Researcher: The target is the bifunctional aldehyde dehydrogenase/enoyl-CoA hydratase from Pseudomonadota.

Its sequence: MRYLEDFSPGQVYRFRSAPMSADSIKAFAEEWDPQRLHTDEDYATAIHGSLIASGFQTMLEVFRPIMAEMMVDVANIGGMGFENLRWLRPVRPNEPLDVELTVNAVTPSKSKPDRGVLHYTLSAKNPEGEVVFSTDTPMMILRKQNDTD

The starting minibinder: HIPKVELKFEGEVSEELKEATRKLARGFSLDATLRVVLDGDKYTFTVRKPRGSEVVNIVSAKASLEELIDAIRKLLSAFPPN

Predicted starting complex, target first:
């Protein structure tokens, strides 16, 4: 189990997302975000040169490797939101993303000594190295107990 | 299969840091490569898993041995054990 004290500003985690198929993009969009950009290949191609993924699907696919490989062992007690959320460029079928989590700050709680805030930035780059997604997110996590000083 | 940390040192890394790093890494049951690179006045520490996920930290080469080892320990702990 990892706690607040296991994080330091300047740590950078890197992951690779699985690419989304055109069928996956359409299926997600049909349920959650049925805009023609995400469901109609002819319409999307006329505007963006291909079908493009819903920004929400991209966000979830960025989370997938982070959750599976890192966060599962963190003493997380709640997310505190998404700040400066940007969908900066189209995400296309069969494009894996290079996912990066940067630890910006670690802030112990002054009022509740058993916890603090991990401040981090999420970003994802396409195969061309362009940033397609970014957000800043604070997360409340526990401090290690039994610290005698 | 026995999970282990493969160590790679690049640059003029002191024998003291190398030995302390080897000792630390033996306590981890993790399939990964730990790369310790000294370039100029900075260390770059990287723990990389076989499927390509990694964690990196850059630390001043003027940091104490204790600070350097603490930074490495945090990276080795960054991923769940096998």
């Amino acid at each position: 189990m990892r706690y607040l004290e296991d994080f330091s500003p300047g740590q950078v985690y890197r992951f690779r997302s699985a690419p989304m198929s055109a069928d996956s993009i359409k299926a997600f969009a049909e349920e959650w975000d049925p805009q023609r950009l995400h469901t109609d290949e002819d319409y999307a191609t006329a505007i963006h040169g291909s079908l493009i993924a819903s920004g929400f699907q991209t966000m979830l696919e960025v989370f997938r490797p982070i959750m599976a490989e890192m966060m599962v062992d963190v003493a997380n007690i709640g997310g505190m939101g998404f700040e400066n959320l940007r969908w900066l460029r189209p995400v296309r079928p069969n494009e894996p993303l290079d996912v990066e989590l940067t630890v910006n700050a670690v802030t112990p709680s002054k009022s509740k000594p058993d916890r603090g805030v991990l401040h981090y930035t999420l970003s994802a780059k396409n195969p061309e190295g362009e940033v397609v997604f970014s957000t800043d997110t604070p997360m409340m996590i526990l401090r290690k107990q039994n610290d005698t000083d | 299969h026995i999970p282990k940390v493969e160590l790679k040192f690049e640059g003029e890394v002191s024998e003291e840091l190398k030995e302390a790093t080897r000792k630390l890494a033996r306590g981890f049951s993790l399939d990964a490569t730990l790369r310790v690179v000294l370039d100029g006045d900075k260390y770059t520490f990287t723990v990389r898993k076989p499927r390509g996920s990694e964690v990196v930290n850059i630390v001043s080469a003027k940091a104490s041995l204790e600070e350097l080892i603490d930074a490495i320990r945090k990276l080795l702990s960054a991923f769940p054990p096998n």

Modeller: All structures and binding changes here come from computed predictions of each variant's interface, not from measurements.

Researcher: Which direction does predicted affinity move with the binder mutations E54Q/F79K?

Modeller: Sharply downward. Binder E54 pairs backbones with target R14 and forms a salt bridge to it, while F79 grazes target F15 and E69. The variant has no reliable docked position. Losing the acid or the aromatic ring could each be responsible.

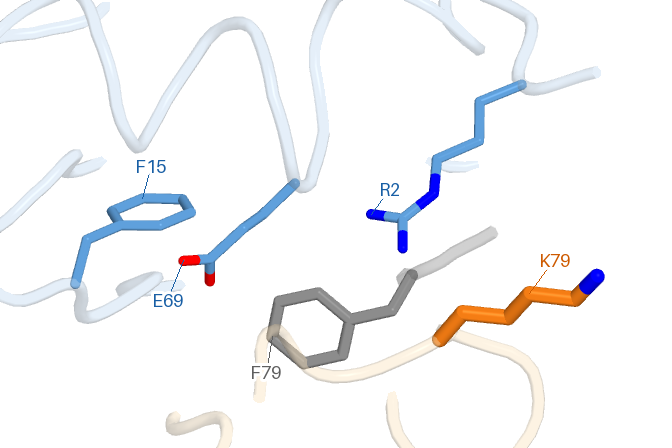
Binder mutation F79K, with the old side chain gray, the new one orange, and target R2, F15 and E69 blue. The close-ups each come from a single predicted structure, whose polar contacts are dashed; the discussion ignores those that don't recur across predictions.

Researcher: Is modelled binding better after K49Y/R73E, or not?

Modeller: It's far worse. Binder K49 only brushes target E69, and R73 has no steady contact, yet the variant cannot be placed with confidence. Removing positive charge may suit this acidic site poorly, but the two mutations can't be separated.

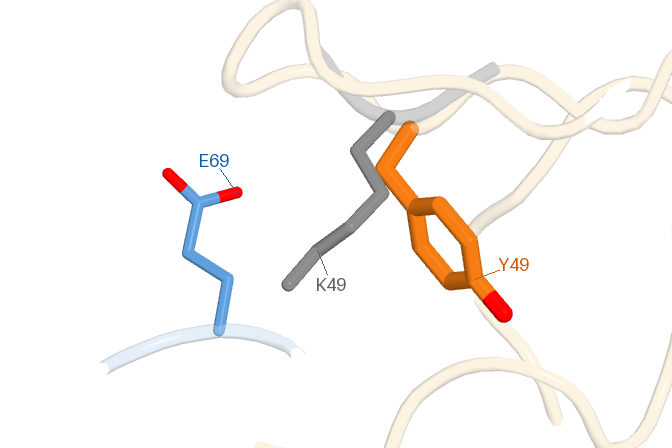
Binder mutation K49Y with target E69.

Researcher: Describe how V55W binds compared with the parent sequence.

Modeller: It's predicted to bind much more weakly. Binder V55 rests against target Y13, and with tryptophan no convincing complex forms. The large ring probably doesn't fit.

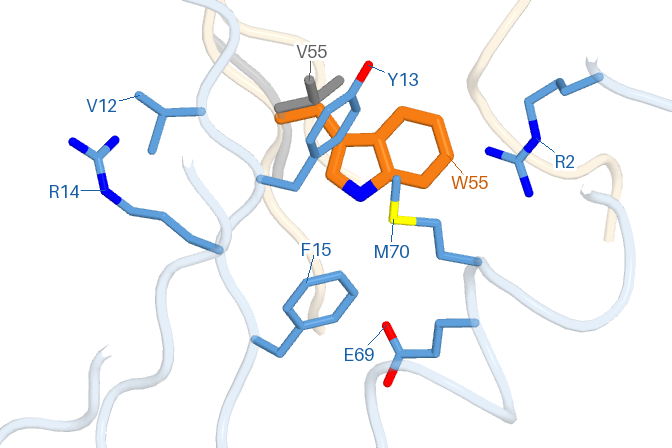
Binder mutation V55W with target V12, Y13, R14 and F15.

Researcher: Does R48E improve binding to the target?

Modeller: No, predicted binding is far worse. Binder R48 has no lasting target contact, so contacts don't explain why the docking becomes uncertain. Charge reversal might act at a distance or disturb the binder's fold.

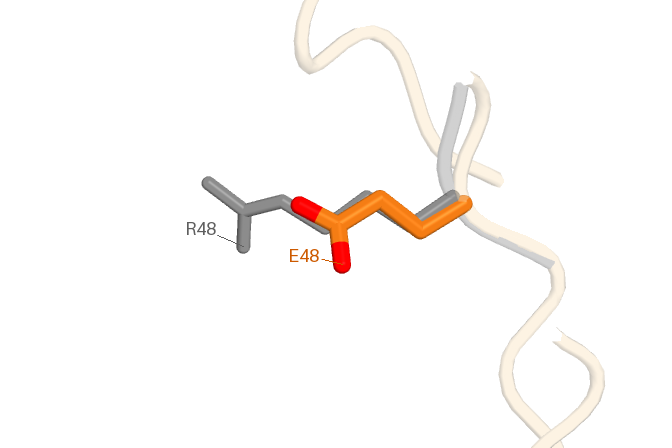
Binder mutation R48E, with no target residue near enough to draw.

Researcher: Which direction does binding move with V56T?

Modeller: Strongly upward in the prediction, and this becomes the parent sequence. Threonine, similar in shape to valine, keeps the backbone hydrogen bond to target V12. Elsewhere, binder K49 gains a salt bridge to target E69, which may help, though the local contacts don't explain the gain.

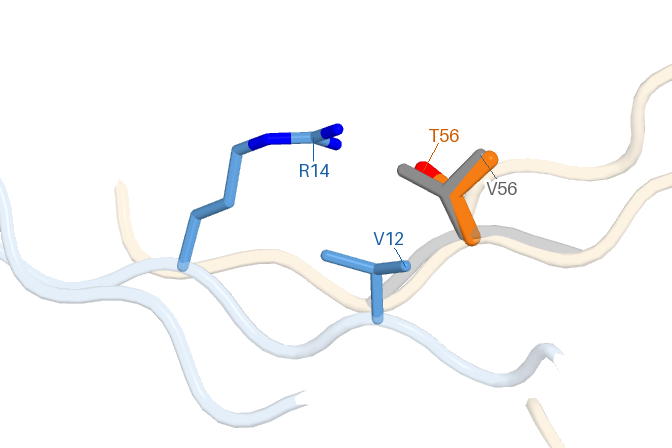
Binder mutation V56T with target V12 and R14.

Researcher: Does K49I reduce binding to the target?

Modeller: Yes, it greatly reduces predicted binding. Isoleucine cannot make lysine's salt bridge to target E69, and no dependable binding arrangement remains. That suggests the charge pair matters.

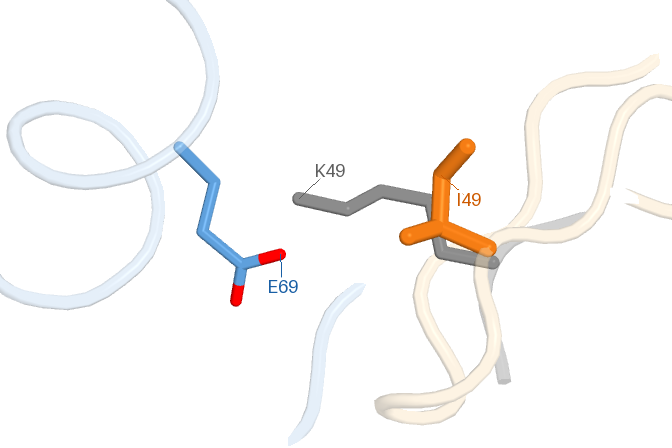
Binder mutation K49I, laid onto the earlier design's pose, with target E69.

Researcher: Which way does affinity move with T21S/A78G?

Modeller: It's predicted to stay about level, so the parent sequence stands. Binder position 21 has no steady target contact either way. G78 keeps the backbone hydrogen bond to target R2 but loses alanine's packing against target Y13, and binder K74 loses its hydrogen bond to target E5's backbone. Both contacts seem dispensable here.

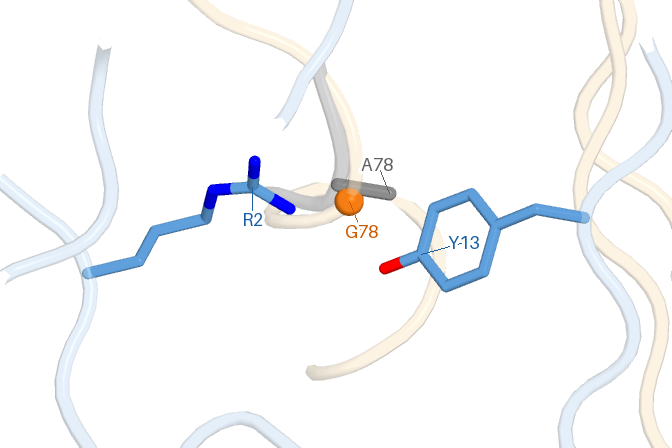
Binder mutation A78G with target R2 and Y13.

Researcher: Is binding better after S53N/K74M, or not?

Modeller: No, it's predicted to be far worse. Binder S53 touches target F15 and hydrogen-bonds to E69, while binder K74 lies against target D6 and hydrogen-bonds to S8 and the E5 backbone. The variant finds no reliable placement. Methionine cannot replace lysine's hydrogen bonds, but asparagine may also contribute.

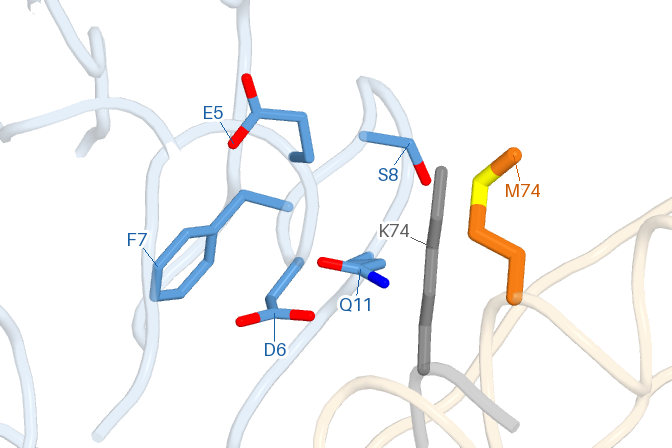
Binder mutation K74M with target E5, D6 and S8.

Researcher: How does F79M bind compared with the parent sequence?

Modeller: Much more weakly, as modelled. Binder F79 now sits against target Y13, and with methionine the complex becomes uncertain. A flexible hydrophobic chain apparently cannot stand in for the flat ring.

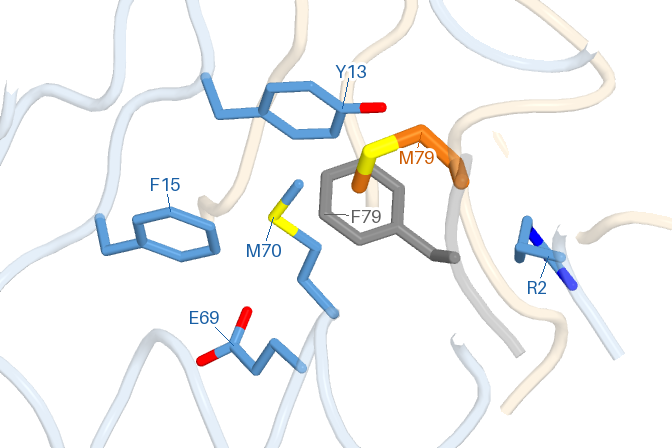
Binder mutation F79M with target Y13, F15 and E69.

Researcher: Does R51S improve binding?

Modeller: No, it's predicted to be roughly neutral and isn't kept. Binder R51, in a loop, has no steady target partner, and serine just grazes target E69. Binder F79 gains packing against target F15 while K74 loses its bond to target E5, with little net effect.

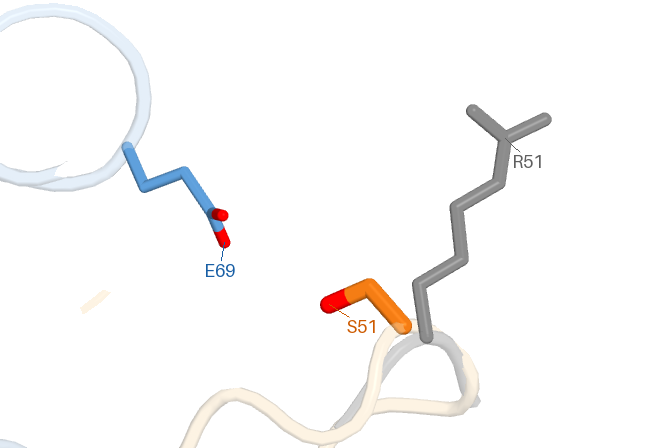
Binder mutation R51S with target E69.

Researcher: Which direction does binding move with T56V/N57Q?

Modeller: Upward in the prediction, giving a new parent sequence. The restored valine keeps the backbone bond to target V12. Binder Q57 lies against target Q11, like asparagine, but also hydrogen-bonds to target P9's backbone, probably thanks to its extra length. This variant differs from the start only by N57Q, so glutamine helps and threonine isn't required.

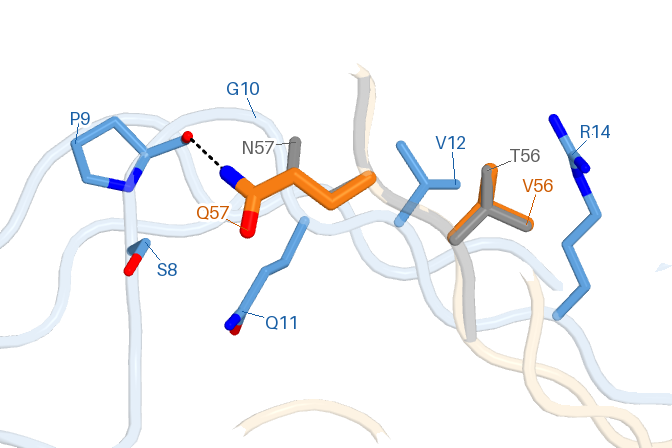
Binder mutations T56V/N57Q with target P9, Q11 and V12.

Researcher: Does V56R/Q57N reduce binding?

Modeller: Yes, predicted binding falls. Binder R56 keeps the backbone bond and adds packing against target V12, but brings positive charge close to target R14. Binder N57 still touches target Q11 but loses the P9 bond. Repulsion, the lost bond or both could explain it.

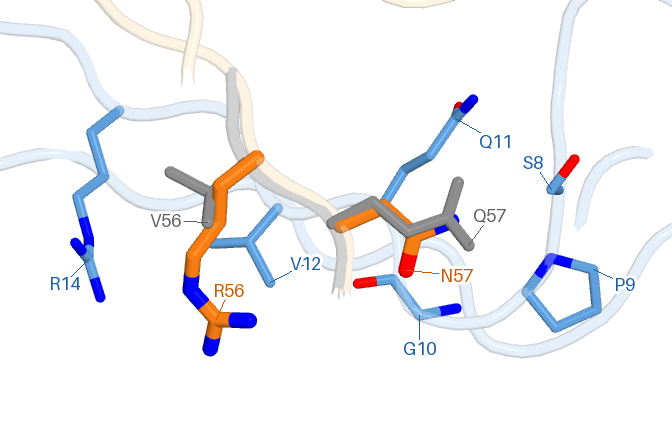
Binder mutations V56R/Q57N with target P9, Q11, V12 and R14.

Researcher: Which direction does affinity for the target move with P80I?

Modeller: Predicted affinity rises, and the mutation joins the parent sequence. Binder P80 rests against target E69 and D73. Isoleucine keeps both contacts, reaches target M70 and forms a backbone hydrogen bond with E69. Proline lacks a backbone NH, so the gain plausibly comes from freeing the backbone as well as from hydrophobic packing.

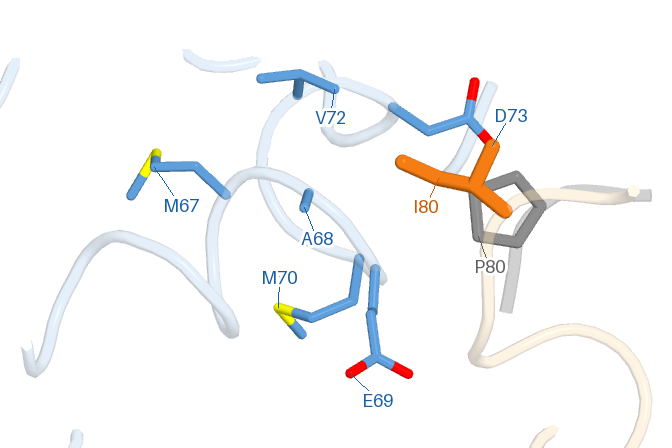
Binder mutation P80I with target E69, M70 and D73.

Researcher: Is modelled binding better after F79Y, or not?

Modeller: It's much worse. Binder F79 nestles against target Y13, F15 and E69, and tyrosine loses the F15 contact. The added hydroxyl may be too bulky or polar to let the ring sit the same way.

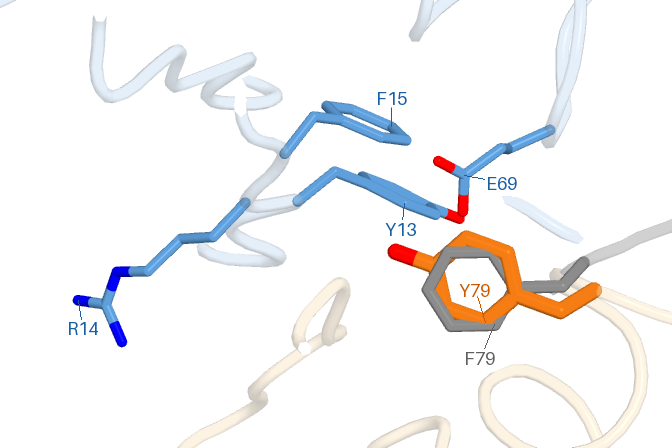
Binder mutation F79Y with target Y13, F15 and E69.

Researcher: Describe how E54L/K74E binds relative to the parent sequence.

Modeller: It's expected to bind far more weakly. Leucine cannot form the salt bridge to target R14, and glutamate puts an acid where lysine meets target E5, D6 and S8. No credible complex emerges, and either charge change could be the cause.

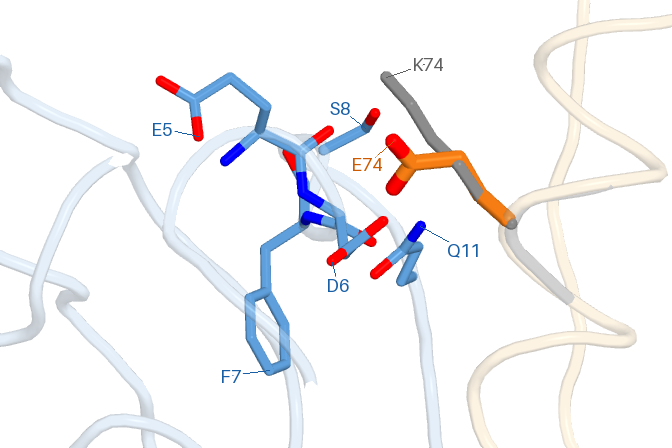
Binder mutation K74E, laid onto the earlier design's pose, with target E5, D6 and S8.

Researcher: Does V55L improve binding to the target?

Modeller: No, it makes predicted binding far worse. Leucine keeps valine's contact with target Y13 and adds Q11. However, binder Q57 loses its bond to target P9, and target D6 loses both a salt bridge from binder R73 and packing from K74. As with tryptophan, extra bulk probably disturbs the fit.

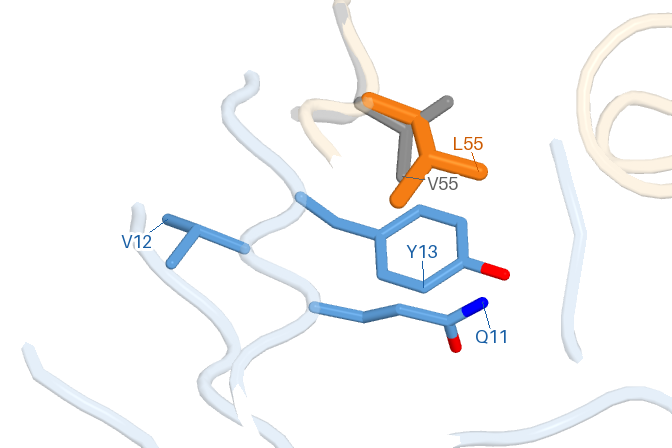
Binder mutation V55L with target Q11, V12 and Y13.

Researcher: Which way does binding move with Q57G/K74V?

Modeller: Steeply downward, by prediction. Glycine gives up the contacts with target P9 and Q11. Valine still touches target D6 but loses the hydrogen bonds to E5 and S8. Binder R73 and L75 also lose their contacts with target D6 and Q11, respectively. Neither mutation can be blamed alone.

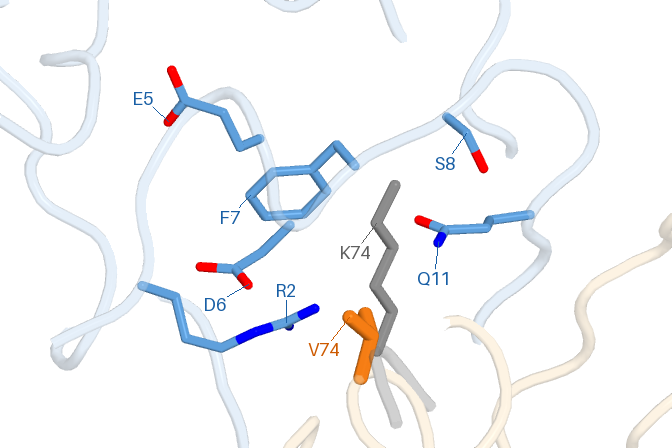
Binder mutation K74V with target E5, D6, S8 and Q11.

Researcher: Does S53L reduce binding to the target?

Modeller: Yes, computed binding weakens. Leucine trades serine's hydrogen bond to target E69 for packing against F15 and E69. The salt bridges from binder K49 and R73 disappear, and binder Q57 switches its hydrogen bond from target P9 to Q11. The added packing apparently doesn't repay the polar losses.

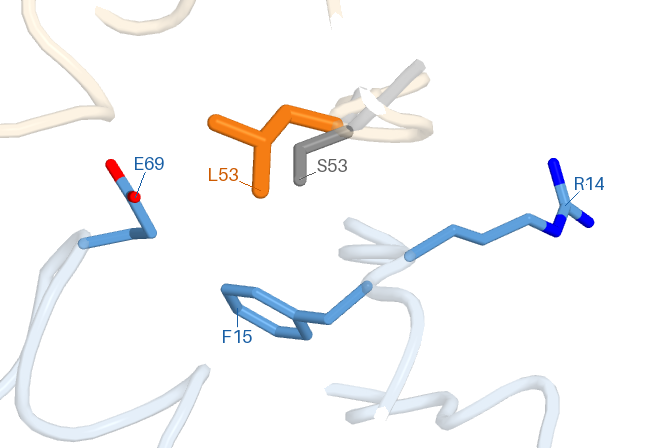
Binder mutation S53L with target R14, F15 and E69.

Researcher: Which design is best overall?

Modeller: The one carrying N57Q/P80I. Its interface is confidently modelled, and it's predicted to bind far better than the start.

Its sequence: HIPKVELKFEGEVSEELKEATRKLARGFSLDATLRVVLDGDKYTFTVRKPRGSEVVQIVSAKASLEELIDAIRKLLSAFIPN

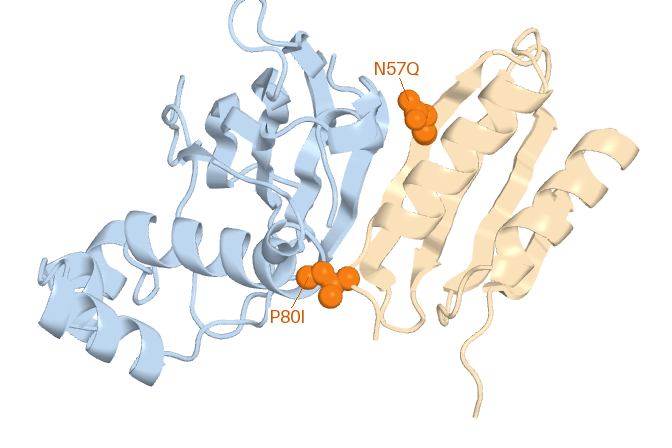
The final complex, with the target pale blue, the binder pale orange, and the changed side chains Q57 and I80 as orange spheres.

Researcher: What does this target want from a binder?

Modeller: The predictions favor a binder strand that pairs backbones with target V12 and R14. Along it, they prefer a small hydrogen-bonding S53 for target E69, acidic E54 for target R14, compact V55 against target Y13, valine or threonine at 56, and Q57 reaching target P9.

Around that strand, they favor positive binder side chains facing target acids: K49 at E69, and R73 and K74 at D6. The evidence for E54, R73 and K74 comes only from paired mutations. In the binder's tail, they favor phenylalanine at 79 against target Y13 and F15, and isoleucine at 80, which offers both a backbone bond and hydrophobic packing.

They argue against extra bulk at binder positions 53 and 55, methionine or tyrosine at 79, an acid at 48, losing the charge at 49, and possibly a positive charge at 56 beside target R14.